An aspartate lying beside a hydrophobic patch marks this site on ribose 5-phosphate isomerase B, the target of a 123-residue nanobody. All structures and binding effects described here are model predictions, and experiments might show otherwise.

Target sequence: MYKIEVDKPIFYLCELLKPHIMKISIGNDHAGTDYKFAVSEYLKSKNIEVINHGTDSEDSVDYPDFVHPVARDVENGEVDLGIIICGSGNGASMTANKHQGIRCALCWTKEIAELAREHNNANILSIPARYTSKAQALEMVKVFLETEFAGGRHATRVGKIACN

Starting nanobody: EVQLVESGGGLVQPGGSLTLSCAASGFTVGNNRMAWYRQAPGKKRELVAYIIRKDAIGYMDSVKGRFTISRDNAKNSVYLQMNSLRAEDTAVYYCAKLRQLSILSLVLEVEYWGQGTLVTVSS

Predicted complex (target, then binder):
């Protein structure tokens, strides 16, 4: 017999959700354009709807113009996760993290991307295109999608990230 | 500390309406999977409605068309609008924060429960 407690119930209800297509918003500057197309192809192969905010060319652009729409989609619950791809990823990550509901993780190995989900409940993955191969970027995306947030003490700490 | 505080329960006649509210703290409702459950006397707790995204909402069959789940990110709150209430809707209603399983998972698992609010539908 399962017992449900108010504070910390570990009550597993084996209920299958109505089939819903997962959605991911993606944005990039000119350094990330071909990485964004490779990632988008991978996501579509997983039956994930991609909301592409661009840029789609290699013409020089200002990364905040393409990062803010991704952050807004995630923060407002329009998509399940966000992915942003820029040169070093630093400015993109700073831009995303100005949004109160965003936890953007700049990742350059699959292990960091895994921990960003597992320990930090990151909701945007930032990929530094000039410092990772496409294969590494796809591996990071894969673990970011597959990894479960651990909860527990990590949920308490994550709850303290946002400023008041 | 994650907290979920339900309100809006009460006594209502059949055919009436109630709005349940769930004020959340310690996390942002707009970034999380949320649900309403209910437990009638002598019965197991059952899923009533869930919200994953604005366009990814589900309801149990017996409440479809009568109940609407929604959330307000500015108030960090989740709502259950209950219309055309019936005696069988009498239960304690619980707000729930669902576990962030992998994005590819479609399995519901409750991470945190609220304390519950009683809804009684009686003529």
């Amino acid at each position: 017999m399962y017992k449900i407690e108010v504070d910390k119930p570990i009550f597993y209800l084996c209920e299958l959700l109505k089939p819903h297509i997962m959605k991911i918003s993606i944005g990039n500057d000119h350094a990330g354009t071909d990485y964004k197309f490779a990632v988008s192809e991978y996501l579509k192969s997983k039956n994930i709807e991609v909301i592409n905010h661009g840029t789609d060319s290699e013409d020089s652009v200002d990364y905040p113009d393409f990062v803010h729409p991704v952050a807004r989609d995630v923060e407002n619950g329009e998509v399940d996760l966000g992915i942003i791809i820029c040169g070093s990823g630093n400015g993109a990550s700073m831009t995303a993290n100005k949004h109160q509901g965003i936890r953007c993780a700049l990742c350059w190995t699959k292990e960091i991307a895994e921990l960003a989900r597992e320990h930090n409940n990151a909701n945007i993955l930032s990929i530094p295109a000039r410092y990772t191969s496409k294969a590494q970027a796809l591996e990071m995306v894969k673990v970011f999608l597959e990894t479960e947030f651990a909860g527990g003490r990590h949920a308490t700490r994550v709850g303290k990230i946002a400023c008041n | 500390e994650v907290q979920l505080v339900e309100s809006g329960g009460g006594l209502v006649q059949p055919g009436g309406s109630l709005t349940l509210s769930c004020a959340a703290s310690g996390f942002t409702v707009g970034n999380n999977r949320m649900a309403w459950y209910r437990q009638a006397p002598g019965k197991k707790r059952e899923l009533v409605a869930y919200i994953i995204r604005k366009d990814a909402i589900g309801y149990m069959d017996s409440v479809k068309g009568r109940f609407t789940i929604s959330r307000d990110n500015a108030k960090n709150s989740v709502y259950l609008q209950m219309n055309s209430l019936r005696a069988e809707d009498t239960a304690v209603y619980y707000c729930a924060k669902l576990r962030q399983l992998s994005i590819l998972s479609l399995v519901l698992e409750v991470e945190y429960w609220g304390q519950g609010t009683l809804v009684t539908v009686s003529s």

Numbering is sequential along each chain, not an antibody scheme. Initially, binder Arg53 in CDR2 forms a salt bridge with that aspartate, target Asp80, while binder Ile103 in CDR3 rests against target Met22, Asp80, Leu81 and Leu145. Each variant is made from the best design so far, called the parent.

## Variant 1

I52F, K54H and L108R together are predicted to impair binding severely. In the parent, binder Lys54 forms a salt bridge with target Glu78, while binder Ile52 and Leu108 only graze the surface around target Leu17. The variant has no reliable pose, so loss of the salt bridge is only a possible cause. The parent is kept.

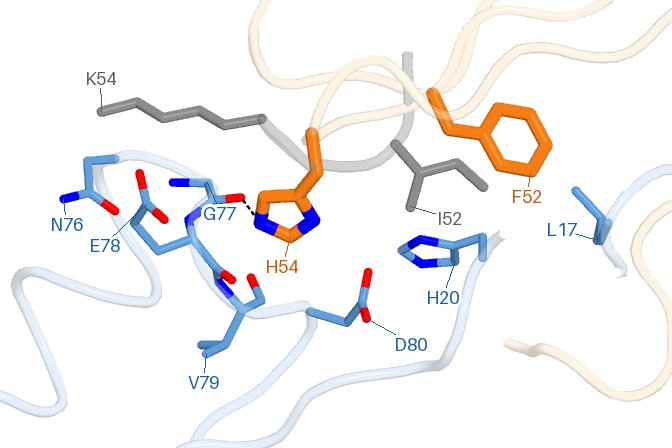
K54H and I52F near target His20, Glu78 and Asp80, with old side chains gray, new ones orange and target residues blue. Throughout, dashed lines are the polar contacts of just the one model drawn; some don't hold up in repeat predictions, and the text doesn't count them.

## Variant 2

Following A56F, I103L and L104M, the modelled complex shows improved binding. Binder Phe56 reaches target Lys18 as well as His20, which alanine already contacted. Binder Leu103 keeps target Met22 and Leu81 but trades Asp80 and Leu145 for Arg117, and binder Met104 settles against target Leu145. Broader packing may outweigh the hydrogen bonds lost as the pose shifts, though no mutation is isolated. This variant becomes the parent.

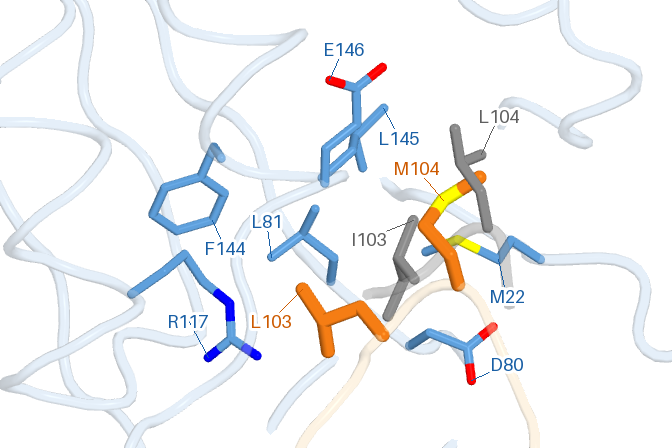
I103L and L104M beside target Met22, Leu81, Arg117 and Leu145.

## Variant 3

With G30E, Y50W and F56M, the binder appears in the model to bind far less tightly. The parent's Gly30 shares a backbone hydrogen bond with target Gly77, and its Tyr50 and Phe56 cover target Leu17, Lys18 and His20. The variant cannot be placed confidently, leaving the cause unresolved, and it is dropped.

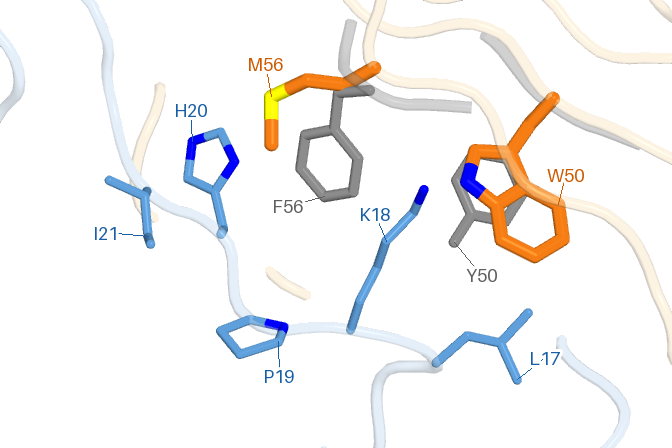
F56M and Y50W laid onto the parent's pose, near target Leu17, Lys18 and His20.

## Variant 4

With K54T, predicted binding improves. Binder Thr54 gives up lysine's salt bridge but hydrogen-bonds to target Glu78 and adds a bond to the backbone of target Gly77. The pose shifts, and the binder's framework Arg71 now bonds to the backbone of target Asn76 and Gly77. A short hydroxyl side chain apparently suits this loop better than a long cation. K54T is carried forward.

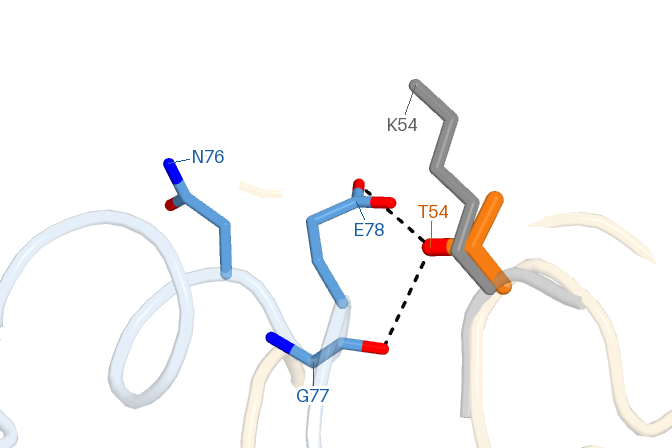
K54T beside target Asn76, Gly77 and Glu78.

## Variant 5

Following T54R, M104L and L108I, computed affinity decreases relative to the parent. Binder Arg54 restores the salt bridge to target Glu78, but the hydrogen bonds from the threonine side chain and binder Arg71 disappear, plausibly undoing the previous gain. Binder Leu104 exchanges target Met22 for Glu146, and binder position 108 remains peripheral. The parent stands.

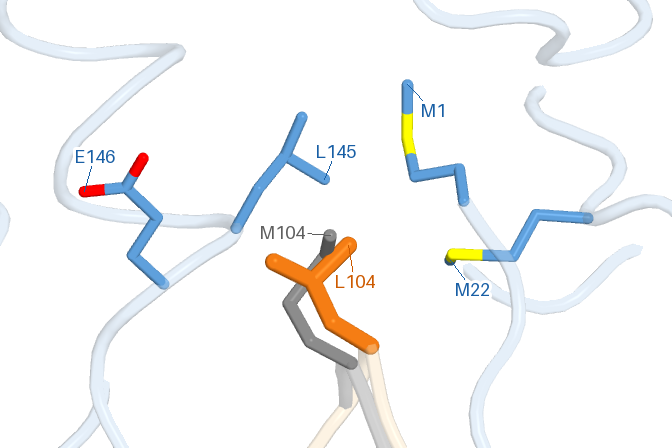
M104L near target Met22, Leu145 and Glu146.

## Variant 6

Compared with the parent, the binder carrying N31R shows a large predicted loss of affinity. Binder Asn31 in CDR1 hydrogen-bonds to the backbone of target Glu75 and Gly101. Arginine touches both but loses these bonds and approaches target Arg103, while binder Asp55 nears target Glu49. Repulsion between like charges probably contributes, and the mutation is discarded.

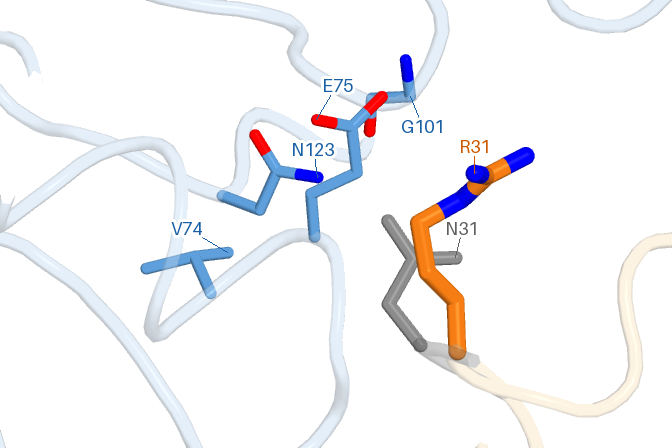
N31R among target Val74, Glu75, Gly101 and Asn123.

## Variant 7

R53Y is expected to impair binding greatly. The parent's Arg53 pairs with target Asp80, bonds to the backbone of target Ile21 and lies along target Lys23 and Val79. No dependable pose emerges with tyrosine, which suggests that a neutral ring cannot replace this charged anchor. Arginine stays.

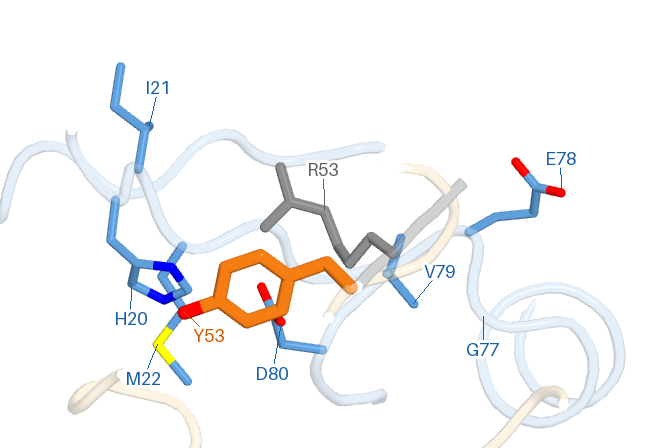
R53Y laid onto the parent's pose, near target Ile21, Val79 and Asp80.

## Variant 8

Following S102T, the complex shows impaired binding in the model. Both residues lie against target Glu148, but the pose shifts and binder Asn31 loses its backbone bond with target Glu75. The local contacts do not explain the loss, although the extra methyl in CDR3 may displace the binder. Serine is retained.

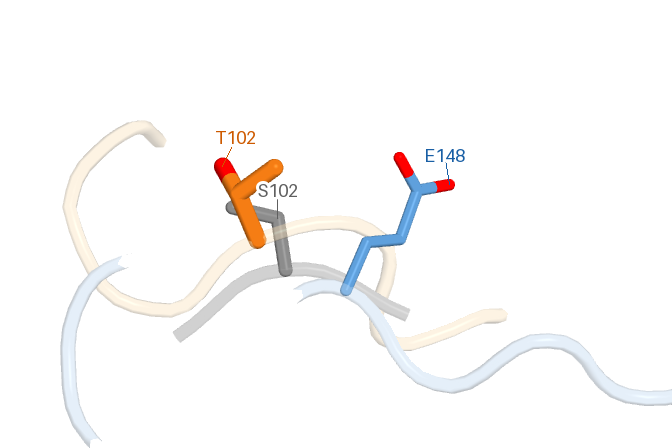
S102T beside target Glu148.

## Variant 9

With G30L, L108F and E109W, the binder is predicted to bind much less tightly. Binder Leu30 meets target Asn76 but lacks glycine's bond to target Gly77, and binder Asn31 and Arg71 lose bonds to the same loop. Binder Phe108 gains target Leu16, while binder Trp109 gives up glutamate's contact with target Lys8. The new contacts seemingly fail to repay the disrupted network, and the parent is kept.

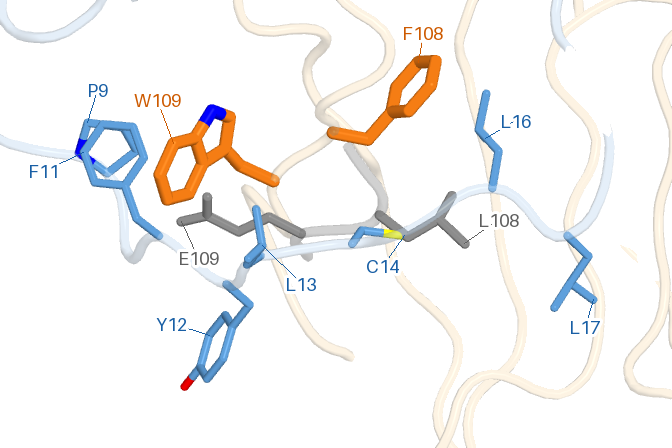
L108F and E109W near target Phe11, Tyr12 and Leu16.

## Variant 10

With G30L, I57L and L103D, computed binding weakens sharply, and no trustworthy pose results. The parent's Ile57 has no stable contact, whereas its Leu103 lies against target Met22, Leu81 and Arg117. Burying a carboxylate in that largely nonpolar patch is likely costly, but replacing binder Gly30 may also matter. None is retained.

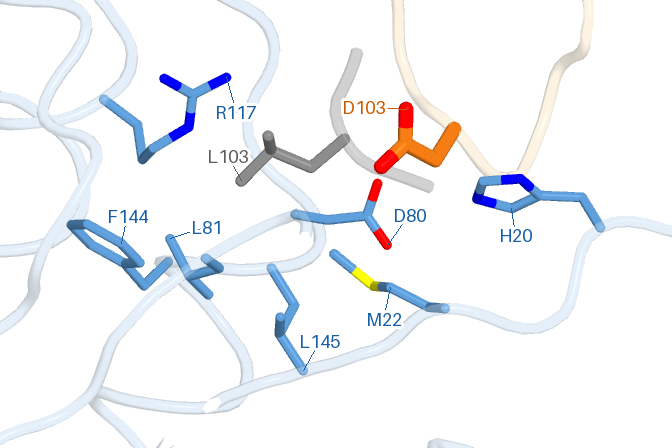
L103D laid onto the parent's pose, near target Met22, Leu81 and Arg117.

## Variant 11

Relative to the parent, predicted affinity falls following F56Y, L103I and L106G. Binder Tyr56 adds a bond to the backbone of target Lys18, binder Ile103 exchanges target Arg117 for Asp80, and binder position 106 stays marginal. Binder Leu101 and Met104 lose their hold on target Phe149 and Leu145, respectively, so a loosened CDR3 may be responsible. The parent stands.

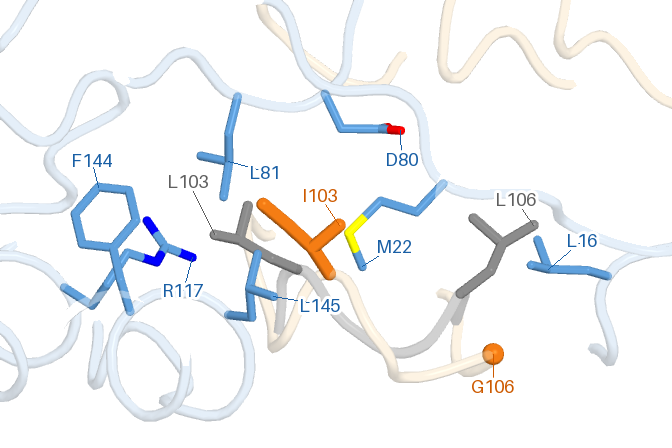
L103I and L106G with target Leu16, Met22, Asp80 and Arg117.

## Variant 12

Against the parent, the binder carrying G30S, M104L and L108I shows a loss of modelled affinity. Binder Ser30 keeps the bond to target Gly77 and adds one to the backbone of target Glu75, where binder Asn31 loses its own. Binder Leu104 adds target Glu146, and binder Ile108 only brushes target Leu13. These contacts offer no clear explanation, though variant 5 shares the last two mutations. The variant is dropped.

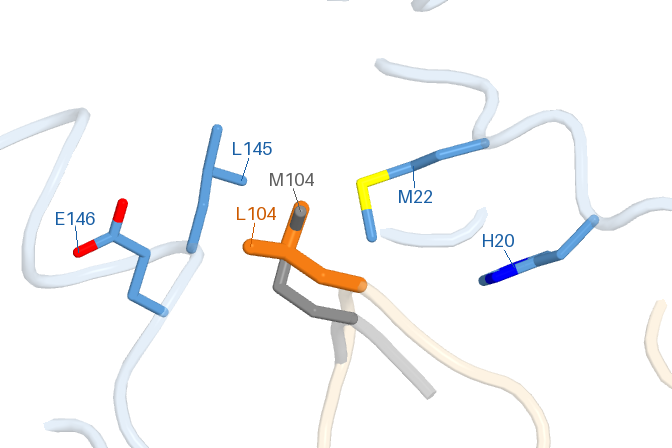
M104L with target His20, Met22, Leu145 and Glu146.

## Variant 13

R53Y, F56Y and L101N are predicted to impair binding heavily, leaving no credible pose. The parent's Phe56 rests on target His20, and its Leu101 on target Phe149. R53Y alone was similarly damaging and could account for the result, so the other mutations cannot be judged. The parent is unchanged.

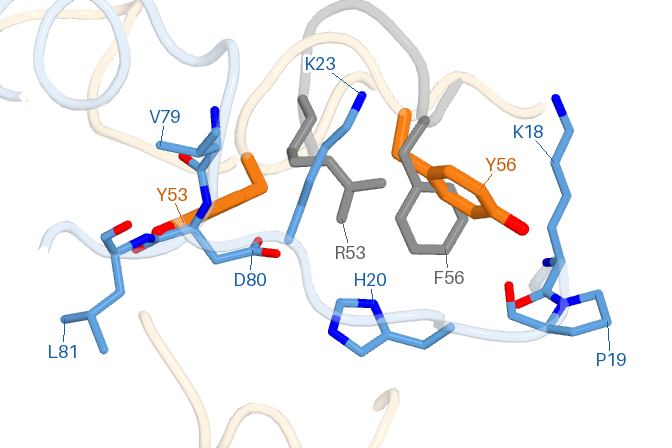
R53Y and F56Y laid onto the parent's pose, near target His20, Lys23 and Asp80.

## Variant 14

Following T28L and Y59F, the computed complex shows improved binding. Binder Thr28 only skims target Glu75 and Gly101, whereas leucine lies against target Gln100 in a shifted pose. Binder position 59 makes no steady contact before or after. Added CDR1 packing is the likelier explanation, though it is not isolated. Both mutations are carried forward.

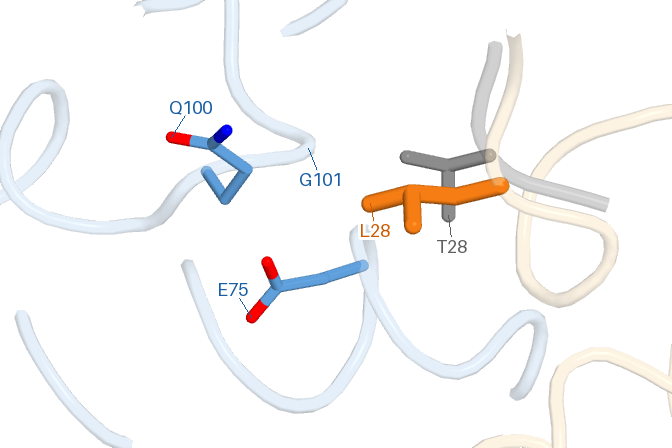
T28L near target Glu75, Gln100 and Gly101.

## Variant 15

With N31K, D55W and V107K, the binder is expected to bind far less tightly, and its placement is uncertain. D55W removes the salt-bridge partner of target Lys23, and V107K puts a charge where valine touched target Cys14. N31K may repeat the repulsion suspected for N31R. Any could contribute, and all are discarded.

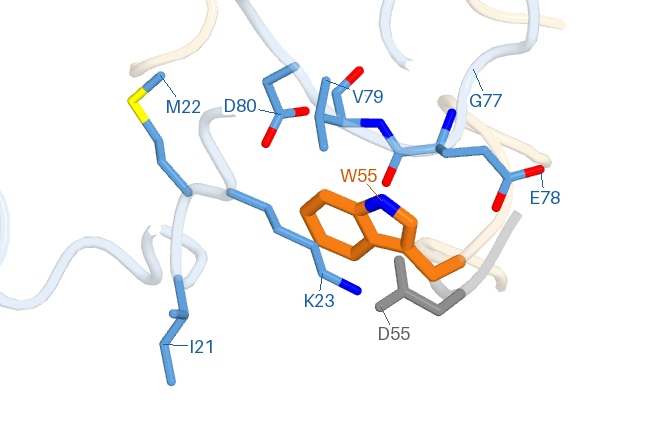
D55W laid onto the parent's pose, near target Lys23 and Glu78.

## Variant 16

With L28I, S102E and L108F, predicted binding weakens greatly, with no reliable pose. In this parent, binder Leu108 lies against target Tyr12 and Leu17, where a ring may fit poorly. S102E would also place an acid beside target Glu148, inviting repulsion. The effect of L28I cannot be separated, and the parent is kept.

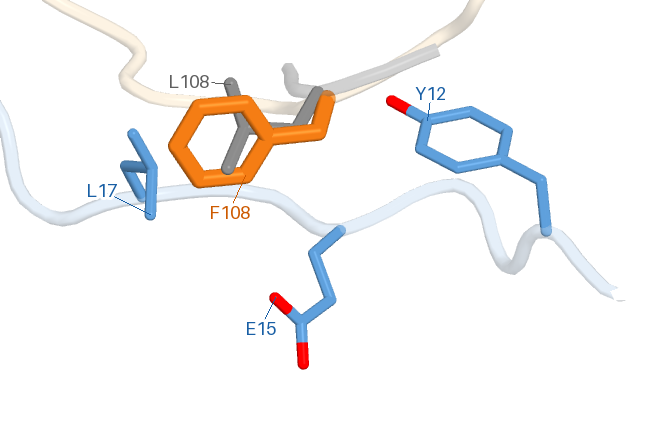
L108F laid onto the parent's pose, near target Tyr12, Glu15 and Leu17.

## Variant 17

Following R53K, T54K and L101M, modelled affinity drops far below the parent's. Binder Lys53 keeps the salt bridge to target Asp80 but loses target Val79. Binder Lys54 trades threonine's side-chain hydrogen bonds for a salt bridge, and binder Met101 and Arg71 lose bonds to target Arg117 and Asn76, respectively. Reversing K54T probably explains part of the loss. The variant is set aside.

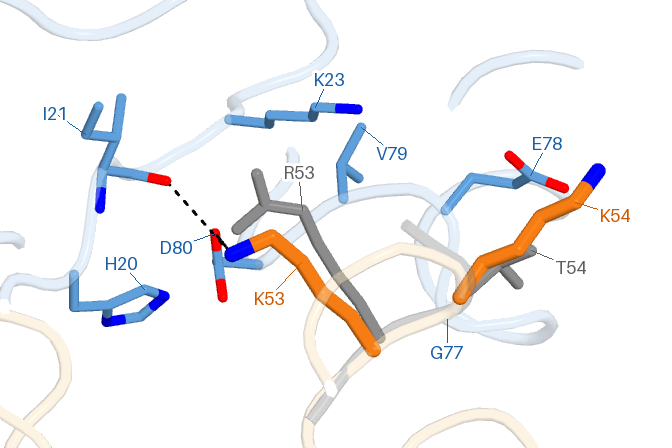
R53K and T54K near target Gly77, Glu78, Val79 and Asp80.

## Variant 18

In comparison to the parent, the binder carrying L28I, N31T and L106I shows a predicted gain in affinity. Binder Ile28 moves from target Gln100 to Gly101, where binder Thr31 replaces asparagine's hydrogen bond with packing. Binder Ile106 loses a backbone bond to target Leu17 but touches both it and target His20. Compact, branched side chains may fit the shifted pose better, although none can be credited alone. All are kept.

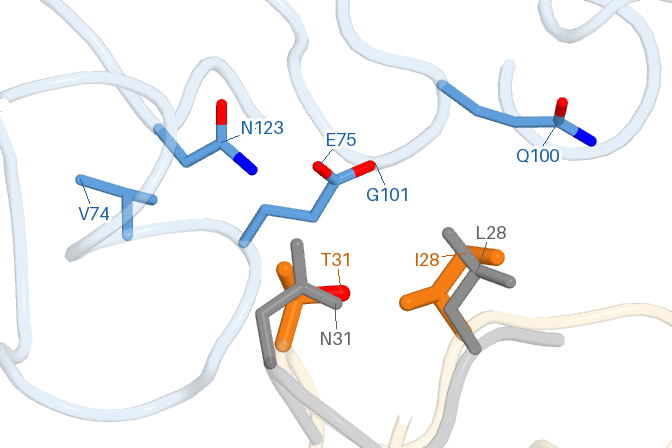
N31T and L28I near target Glu75, Gln100 and Gly101.

## Final design

Variant 18 is the best overall, with a confidently modelled interface and far better predicted binding than the start. Relative to that sequence, it carries T28I, N31T, K54T, A56F, Y59F, I103L, L104M and L106I.

Final sequence: EVQLVESGGGLVQPGGSLTLSCAASGFIVGTNRMAWYRQAPGKKRELVAYIIRTDFIGFMDSVKGRFTISRDNAKNSVYLQMNSLRAEDTAVYYCAKLRQLSLMSIVLEVEYWGQGTLVTVSS

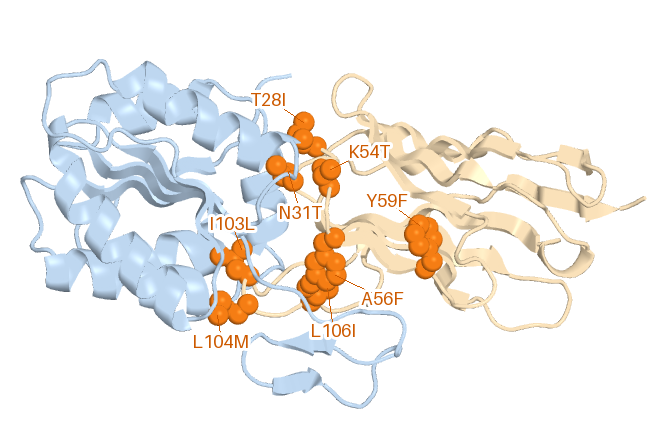
The final complex, with the target pale blue, the binder pale orange and side chains that differ from the start as orange spheres.

The predictions favor a polar CDR2 anchor, with binder Arg53 paired to target Asp80, binder Asp55 to target Lys23, and a short hydrogen-bonding threonine at 54 against target Gly77 and Glu78. Binder Gly30, Arg71 and Asn73 bond to the backbone of that target loop, and a small neutral residue suits binder position 31.

Around this anchor they favor hydrophobic packing, though that evidence comes from combined mutations. Binder Leu101, Leu103 and Met104 cover target Phe149, Leu81, Met22 and Leu145. Binder Tyr50, Phe56, Ile106 and Leu108 gather around target Leu17 and His20, and an aliphatic residue at binder position 28 reaches target Gln100 or Gly101.

In the binder, single mutations argue against arginine at 31, tyrosine at 53, lysine at 54 and threonine at 102. Combined mutations suggest, less firmly, avoiding any replacement of Gly30, acids at 102 or 103, and bulkier residues at 108.